User: The target is a blue (type 1) copper domain-containing protein from Chloroflexota, possibly just one domain of it.

Target sequence: MKAGERVRIELHNGDGVTHDLALPGLGRQTPLVMGKESVTALTFTAEASGVYTYLCSVSGHRQAGMEGRLLVTP

Starting antibody Fv, numbered sequentially along each chain: VH: EVQLVQSGAEVKEPGSSVKVSCKASGGNFKNFNISWVRQAPGQGLEWMGVINPLYGKTNYAQKFQGRVTITADESTTTVYMELSSLRSDDTALYYCARLIPITIYSENDKVPSQPWGQGTLVTVSS VL: AIRMTQSPSSLSASVGDRVTITCRASQSVSSFLNWYQQKPGKAPKVLIYGGSLLDSGVPSRFSGSGSGTDFTLTISRLQPEDFATYYCQQYKFSVRSFGGGTKVEIK

Advisor: Every structure and outcome here comes from computation, with nothing measured in a laboratory.

User: Heavy Ile100 grazes target His12, while heavy Tyr105 packs against target Arg8 and Glu10 and hydrogen-bonds to both. Is heavy I100P/Y105G predicted to bind less or more avidly than the starting design?

Advisor: Less avidly, and no reliable pose emerges. Glycine removes the ring and proline constrains the backbone, so either replacement could unsettle CDR-H3. The starting design remains the current lead.

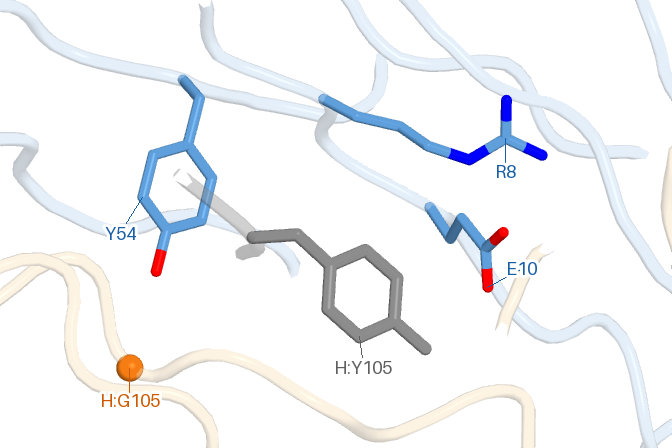
Heavy Y105G overlaid on the earlier pose near target Arg8, Glu10 and Tyr54, with the old side chain gray, the new residue orange and target residues blue. Dashes in these pictures mark polar contacts in a single prediction; the text counts only contacts that most of the models share.

User: Heavy Asn108 touches and hydrogen-bonds to target Glu5. Suppose N108T is introduced: what happens to predicted binding?

Advisor: It improves, and this mutant becomes the current lead. Thr108 keeps a hydrogen bond to Glu5, adds another through its backbone and packs against target Lys2. Heavy Asp109 also no longer sits close to the like-charged Glu5. A short, branched polar side chain seems to seat this stretch better.

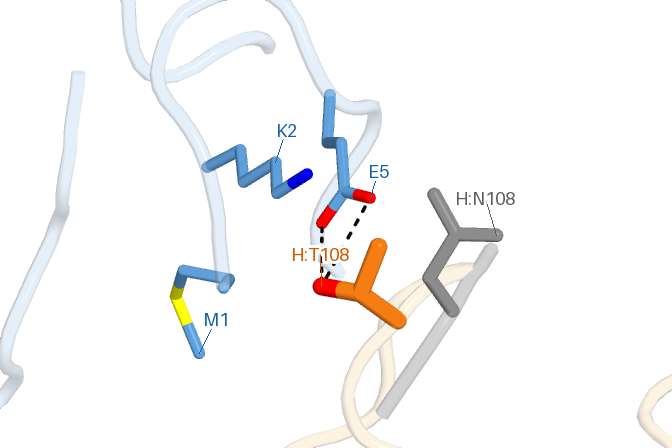
Heavy N108T beside target Met1, Lys2 and Glu5.

User: Heavy Leu99 rests on target His12. Light Tyr91 contacts target Glu10, His12 and Val39, with hydrogen bonds to Glu10 and Ser38. Does heavy L99V/light Y91T make a weaker predicted binder?

Advisor: Yes, far weaker, with no dependable pose. Both replacements shorten side chains around His12, perhaps leaving a gap, though their effects cannot be separated.

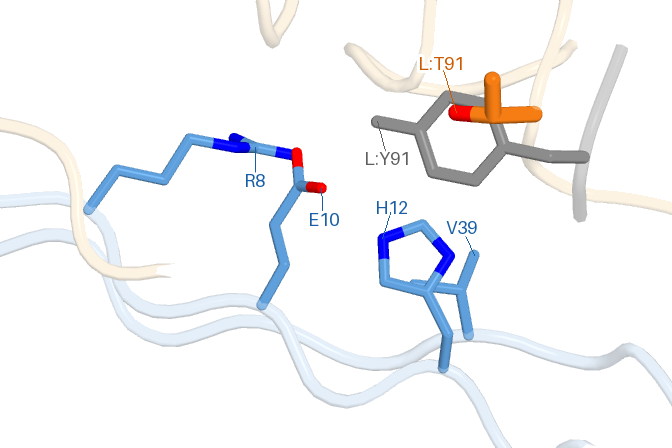
Light Y91T with target Arg8, Glu10, His12 and Val39.

User: Heavy Ser106 and Thr108 both hydrogen-bond to target Glu5, and Thr108 also touches target Lys2. Should I expect heavy S106T/T108V to boost binding?

Advisor: No, expect a decline, and the pose is uncertain. Valine has threonine's shape without its hydroxyl, so it cannot offer Glu5 a side-chain hydrogen bond. The extra methyl at heavy 106 might also interfere.

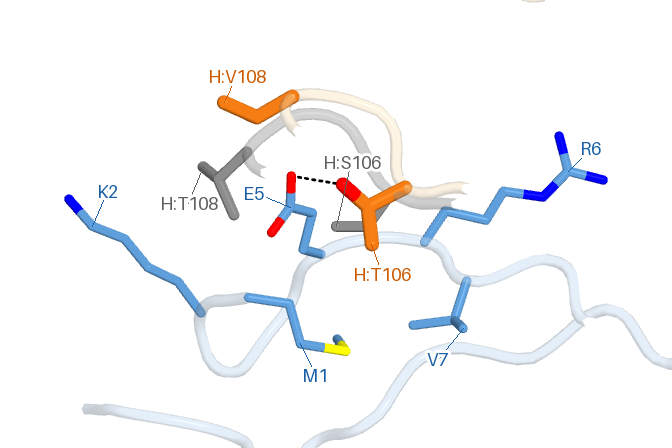
Heavy S106T/T108V near target Met1, Lys2, Glu5, Arg6 and Val7.

User: Heavy Thr103 pairs backbones with target Glu10, and light Ser94 hydrogen-bonds to the backbone of target Lys36. Is heavy T103W/light S94L modelled to bind less or more avidly than the current lead?

Advisor: More avidly, so both replacements carry forward. The backbone pairings survive. Trp103 now lies against target Arg8, Glu10 and His12, while Leu94 nestles among target Gly14, Gly16, Lys36, Glu37 and Ser38. Both probably help by covering more surface, with the glycines leaving room for leucine, but neither can be credited alone.

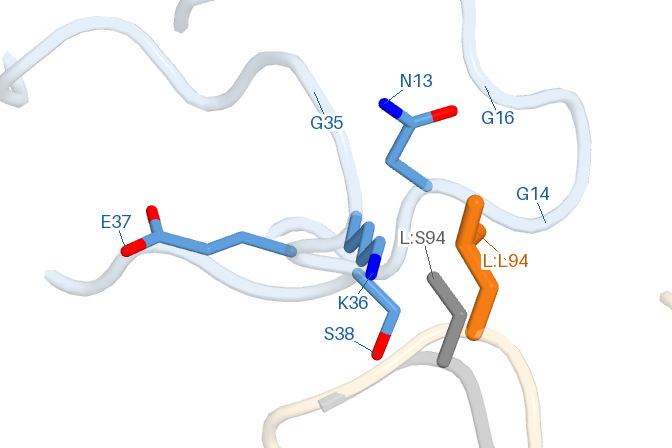
Light S94L among target Asn13, Gly14, Gly16 and Gly35 through Ser38.

User: In the current lead, heavy Tyr105 pairs its backbone with target Arg8. Suppose it is replaced, giving Y105K: what is predicted?

Advisor: Binding weakens sharply, and no trustworthy pose remains. Lysine could make the same backbone bond, so the side chain evidently matters. Losing the ring may be costly, as the earlier glycine mutant also hints, and a positive charge may be unwelcome near Arg8.

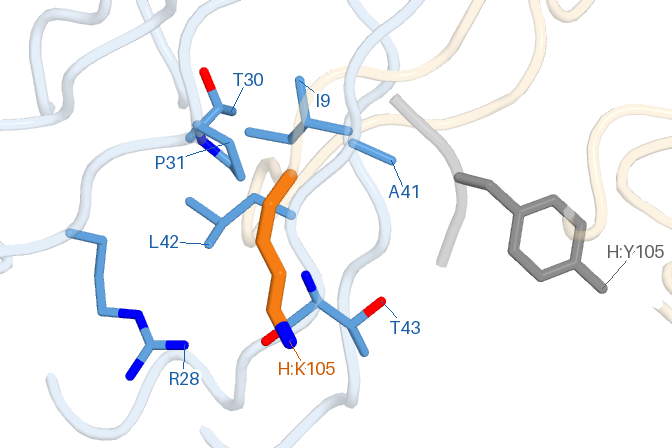
Heavy Y105K overlaid on the earlier pose, with target residues including Ile9, Arg28, Thr30 and Ala41.

User: Heavy Leu54 brushes target Ala64, and light Phe32 packs against target Glu10, Val39 and Ala41. Does heavy L54W/light F32E weaken predicted binding?

Advisor: Yes, greatly, and the complex cannot be placed reliably. Glutamate would bring a negative charge next to Glu10 and onto a nonpolar patch, while tryptophan may be too bulky near Ala64. Either could be responsible.

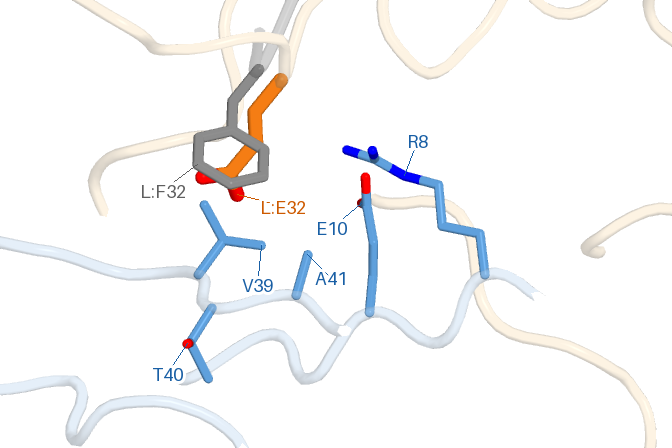
Light F32E overlaid on the earlier pose near target Arg8, Glu10, Val39, Thr40 and Ala41.

User: Heavy Pro101 makes a backbone-to-backbone hydrogen bond with target His12. Should I expect P101K to boost binding?

Advisor: Yes, a boost is predicted, and Lys101 joins the current lead. It makes the same bond and nothing new, so the contacts do not explain the gain. Removing proline's constraint may let the loop settle more comfortably.

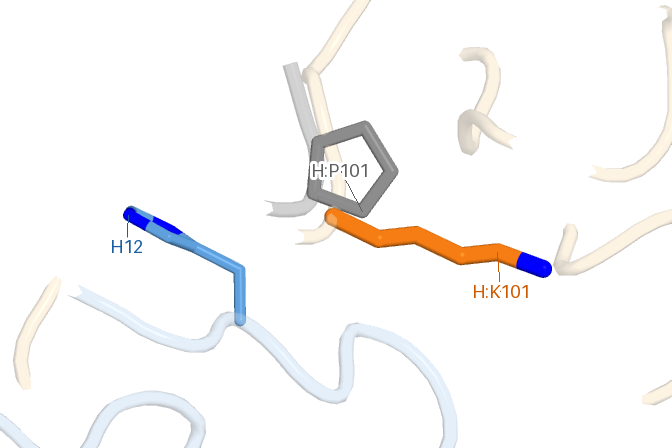
Heavy P101K beside target His12.

User: Light Phe93 leans on target Glu37. Is F93R predicted to bind less or more avidly than the current lead?

Advisor: About equally, so Phe93 stays. Arg93 forms a salt bridge with Glu37, touches target Lys36 and hydrogen-bonds through its backbone to target Ser38. However, heavy Leu99 loses target His12 and light Arg96 loses its bond to Ser38, which may cancel the benefit.

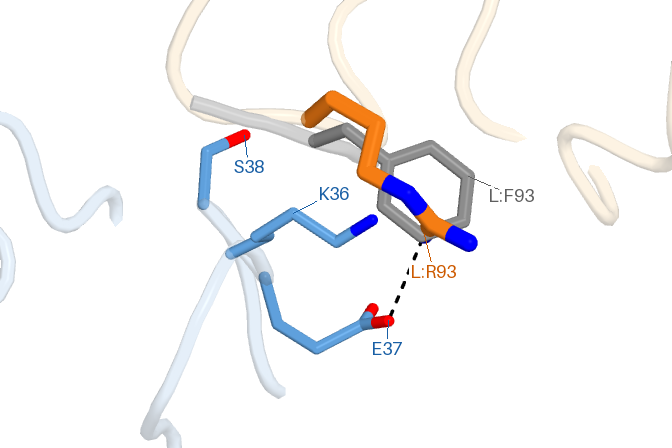
Light F93R with target Lys36, Glu37 and Ser38.

User: Heavy Asn52 hydrogen-bonds to target Asp15, which heavy Tyr55 only skims. Heavy Ile100 grazes target His12, and heavy Glu107 sits near the like-charged target Glu5. Suppose heavy N52S/Y55F/I100D/E107D is introduced: what is predicted?

Advisor: Binding improves, and all four enter the current lead. Ser52 keeps the Asp15 bond, and Phe55 packs against target His19, His61 and Ala64. Asp100 barely reaches His12, and Asp107 only brushes target Glu5 and Arg6. Heavy Asn33 gains bonds to the backbones of target His12 and Gly14, although a few contacts elsewhere, including some to target Arg8, disappear. Better CDR-H2 packing is a plausible cause, but no replacement is isolated.

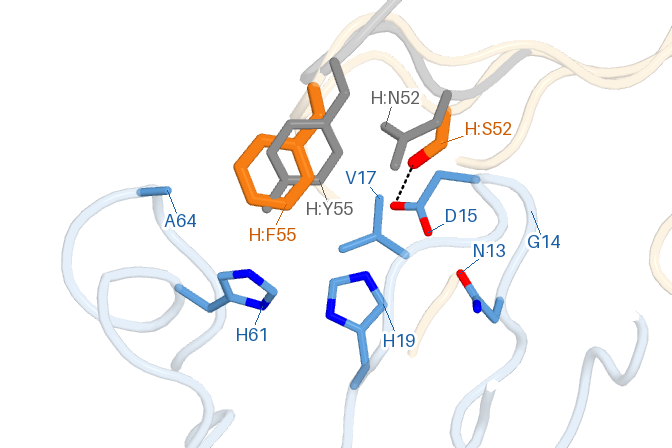
Heavy Y55F/N52S near target Asn13, Gly14, Asp15, Val17, His19, His61 and Ala64.

User: Heavy Leu54 now lies against target Ala64 and Met66. Does L54F make a weaker predicted binder?

Advisor: Yes, weaker. Phe54 keeps both contacts and adds target Gly65, but heavy Phe55 loses Ala64, heavy Asn33 loses its bond to target Gly14, and light Lys92 loses a salt bridge to target Glu37. Despite some new CDR-H3 packing, the ring seems to displace its neighbours, consistent with the earlier tryptophan mutant.

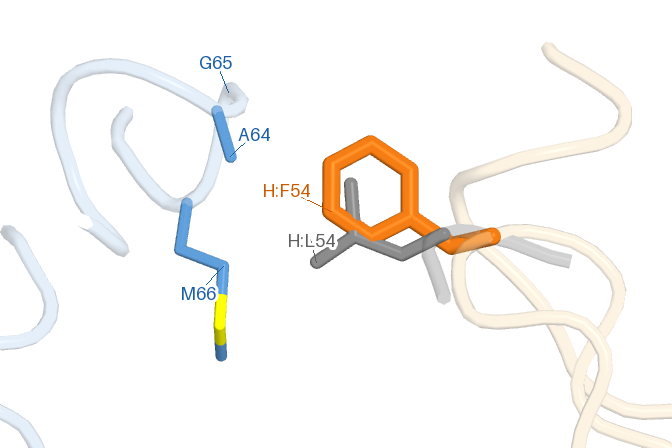
Heavy L54F against target Ala64, Gly65 and Met66.

User: Light Leu94 sits among target Asn13, Gly14, Gly16, Lys36, Glu37 and Ser38, pairing backbones with Lys36. Should I expect L94Q to boost binding?

Advisor: No, expect a steep decline, with no convincing pose. Glutamine is similar in size but polar, and burying its amide without suitable partners is probably costly. This niche appears to favor compact nonpolar packing.

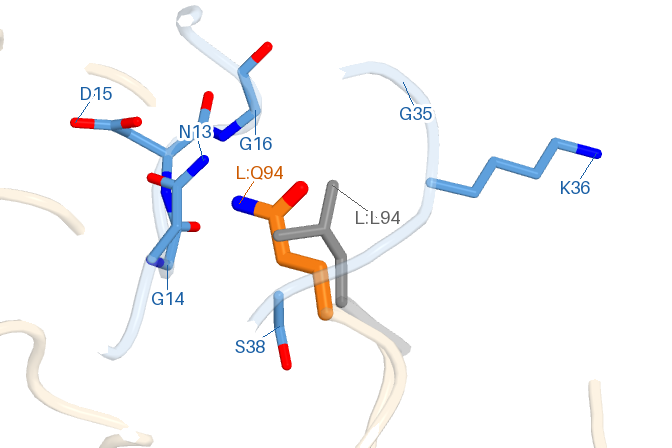
Light L94Q overlaid on the earlier pose near target Asn13 through Gly16, Gly35, Lys36 and Ser38.

User: Heavy Asp100 grazes target His12. Heavy Ser106 and Asp109 touch target Met1, hydrogen-bonding to target Glu5 and the Met1 backbone respectively, and light Leu94 fills its niche. Is heavy D100S/S106K/D109V with light L94Y predicted to bind less or more avidly?

Advisor: Much less avidly. Ser100 still grazes His12 and Lys106 makes a salt bridge with Glu5, but Val109 has no lasting contact. Tyr94 keeps its backbone bond yet loses target Asn13, Glu37 and Ser38. Heavy Asn33 also loses both its bonds, and heavy Leu99 leaves His12. These scattered losses probably outweigh the salt bridge.

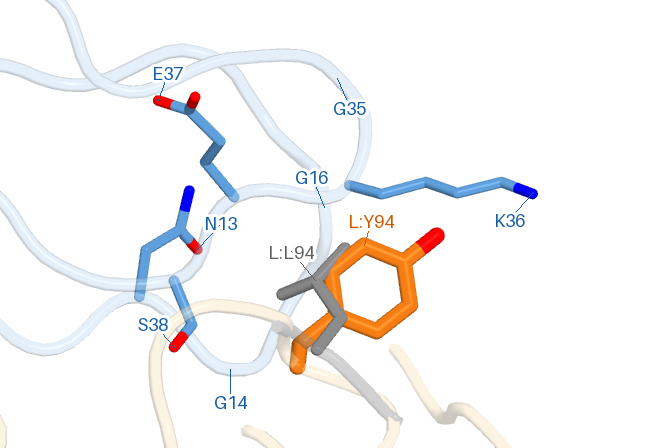
Light L94Y among target Asn13, Gly14, Gly16 and Gly35 through Ser38.

User: Heavy Asn33 bonds to the backbones of target His12 and Gly14, and heavy Thr108 to target Glu5. Light Phe32 and Tyr91 touch target Val39, with Tyr91 also contacting His12 and target Ser38. Suppose heavy N33D/T108M and light F32E/Y91F are introduced together: what is predicted?

Advisor: Binding weakens severely, leaving no credible pose. Aspartate cannot donate side-chain hydrogen bonds to backbone carbonyls, methionine and phenylalanine each remove a hydroxyl, and glutamate again puts charge beside Val39. Any of these might contribute.

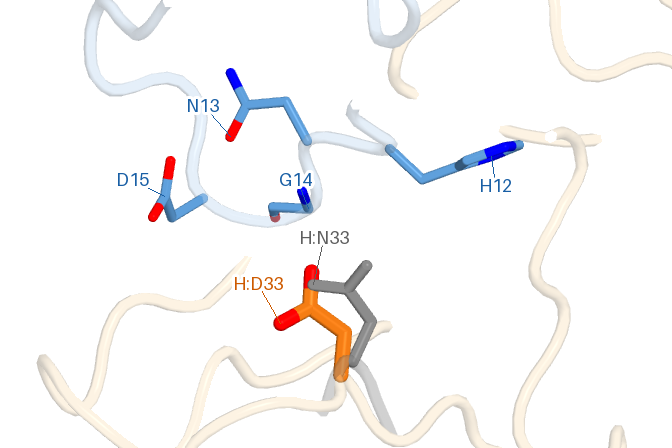
Heavy N33D overlaid on the earlier pose near target His12, Asn13, Gly14 and Asp15.

User: Heavy Phe32 has no persistent target contact, while light Phe32 rests on target Val39. Does heavy F32S/light F32L make a weaker predicted binder?

Advisor: No, a stronger one, which becomes the current lead. Light Leu32 keeps the Val39 contact, and heavy Ser32 still makes none. Heavy Asn31 now bonds to the backbone of target Gly65 and touches target Met66, and light Arg96 bonds to the backbone of target Asn13, though a few other contacts lapse. The gain may be indirect, with smaller side chains letting nearby loops settle, and cannot be assigned to either replacement.

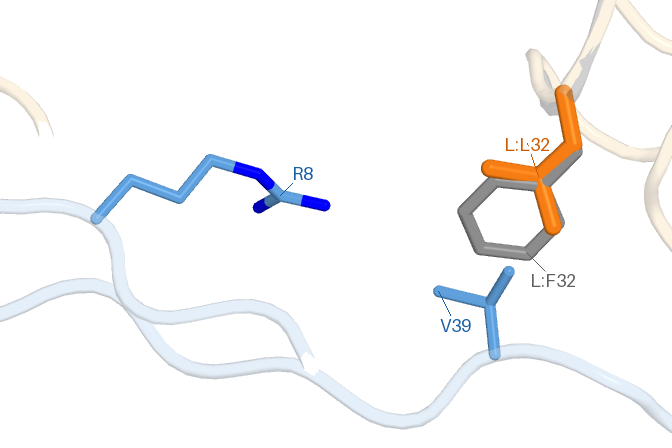
Light F32L near target Arg8 and Val39.

User: Heavy Asn31 holds target Gly65 and Met66, and heavy Ser52 touches target Asp15. Light Tyr91 contacts target His12, Ser38 and Val39, and light Leu94 packs by target Gly14 and Gly16. Should I expect heavy N31S/S52L with light Y91F/L94E to boost binding?

Advisor: No, expect a large decline, with the pose unresolved. Glu94 is a natural suspect, since glutamine alone is poorly tolerated there. Leu52 may also crowd Asp15, and the other replacements remove polar groups or shorten their reach.

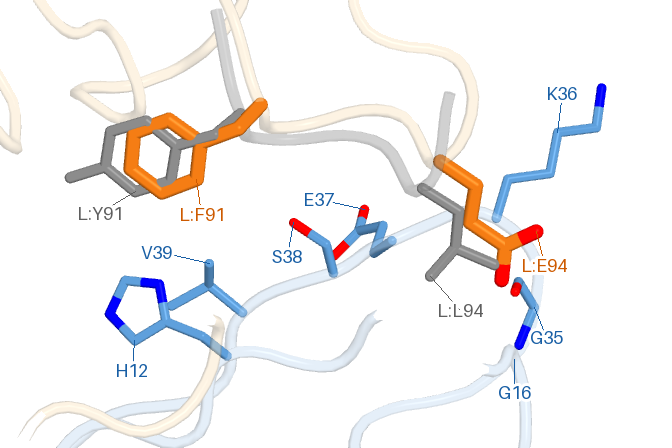
Light L94E/Y91F overlaid on the earlier pose near target His12, Gly16 and Gly35 through Val39.

User: Heavy Ser52 lies against target Asp15. Is S52K predicted to bind less or more avidly than the current lead?

Advisor: Far less avidly, and no reliable pose is found. Although lysine complements Asp15 in charge, space probably matters more. Asparagine and serine fit here, whereas both the leucine and lysine mutants fare badly.

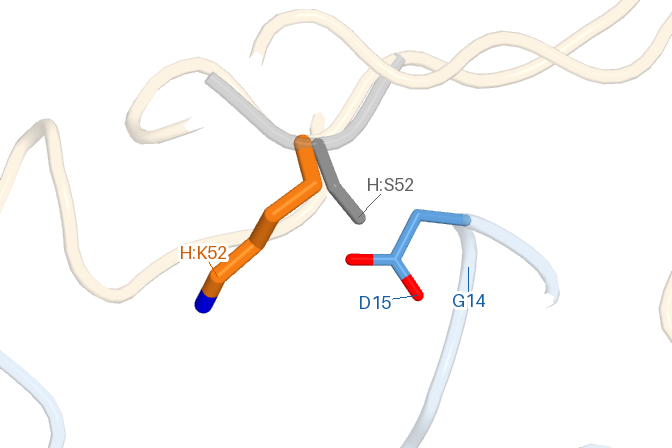
Heavy S52K overlaid on the earlier pose beside target Gly14 and Asp15.

User: Which design comes out best overall?

Advisor: The one carrying heavy F32S/N52S/Y55F/I100D/P101K/T103W/E107D/N108T and light F32L/S94L. It is predicted to bind far better than the starting design, with a confidently modelled interface.

Its sequence is: VH: EVQLVQSGAEVKEPGSSVKVSCKASGGNFKNSNISWVRQAPGQGLEWMGVISPLFGKTNYAQKFQGRVTITADESTTTVYMELSSLRSDDTALYYCARLDKIWIYSDTDKVPSQPWGQGTLVTVSS VL: AIRMTQSPSSLSASVGDRVTITCRASQSVSSLLNWYQQKPGKAPKVLIYGGSLLDSGVPSRFSGSGSGTDFTLTISRLQPEDFATYYCQQYKFLVRSFGGGTKVEIK

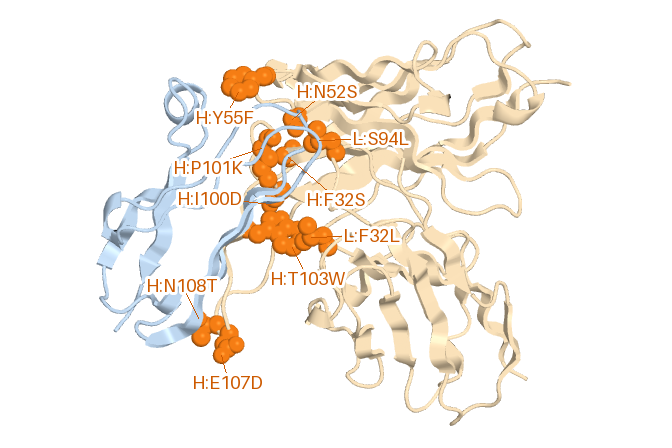
The whole final complex, with the target pale blue, the binder pale orange and side chains that differ from the start as orange spheres.

User: What does this target want from a binder?

Advisor: The predictions favor a CDR-H3 that runs along the target's strand, with heavy 101, 103 and 105 pairing backbones with target His12, Glu10 and Arg8. They favor tyrosine at heavy 105, tryptophan at 103, lysine over proline at 101, and small hydroxyl side chains at 106 and 108 for target Glu5.

Around that core, they favor leucine at light 94 beside target Gly14 and Gly16, with light Leu32 and Tyr91 on target Val39. Heavy Leu54 and Phe55 cover target Ala64, a small polar residue at heavy 52 faces target Asp15, and heavy Asn31 and Asn33 bond to the target's backbone. Several of these preferences rest only on combined replacements.

The predictions disfavor polar side chains in place of light Leu94, glutamate at light 32, aromatic bulk at heavy 54, long side chains at heavy 52, and losing the ring at heavy 105. An added salt bridge brings no predicted gain in these mutants when surrounding packing and hydrogen bonds are lost.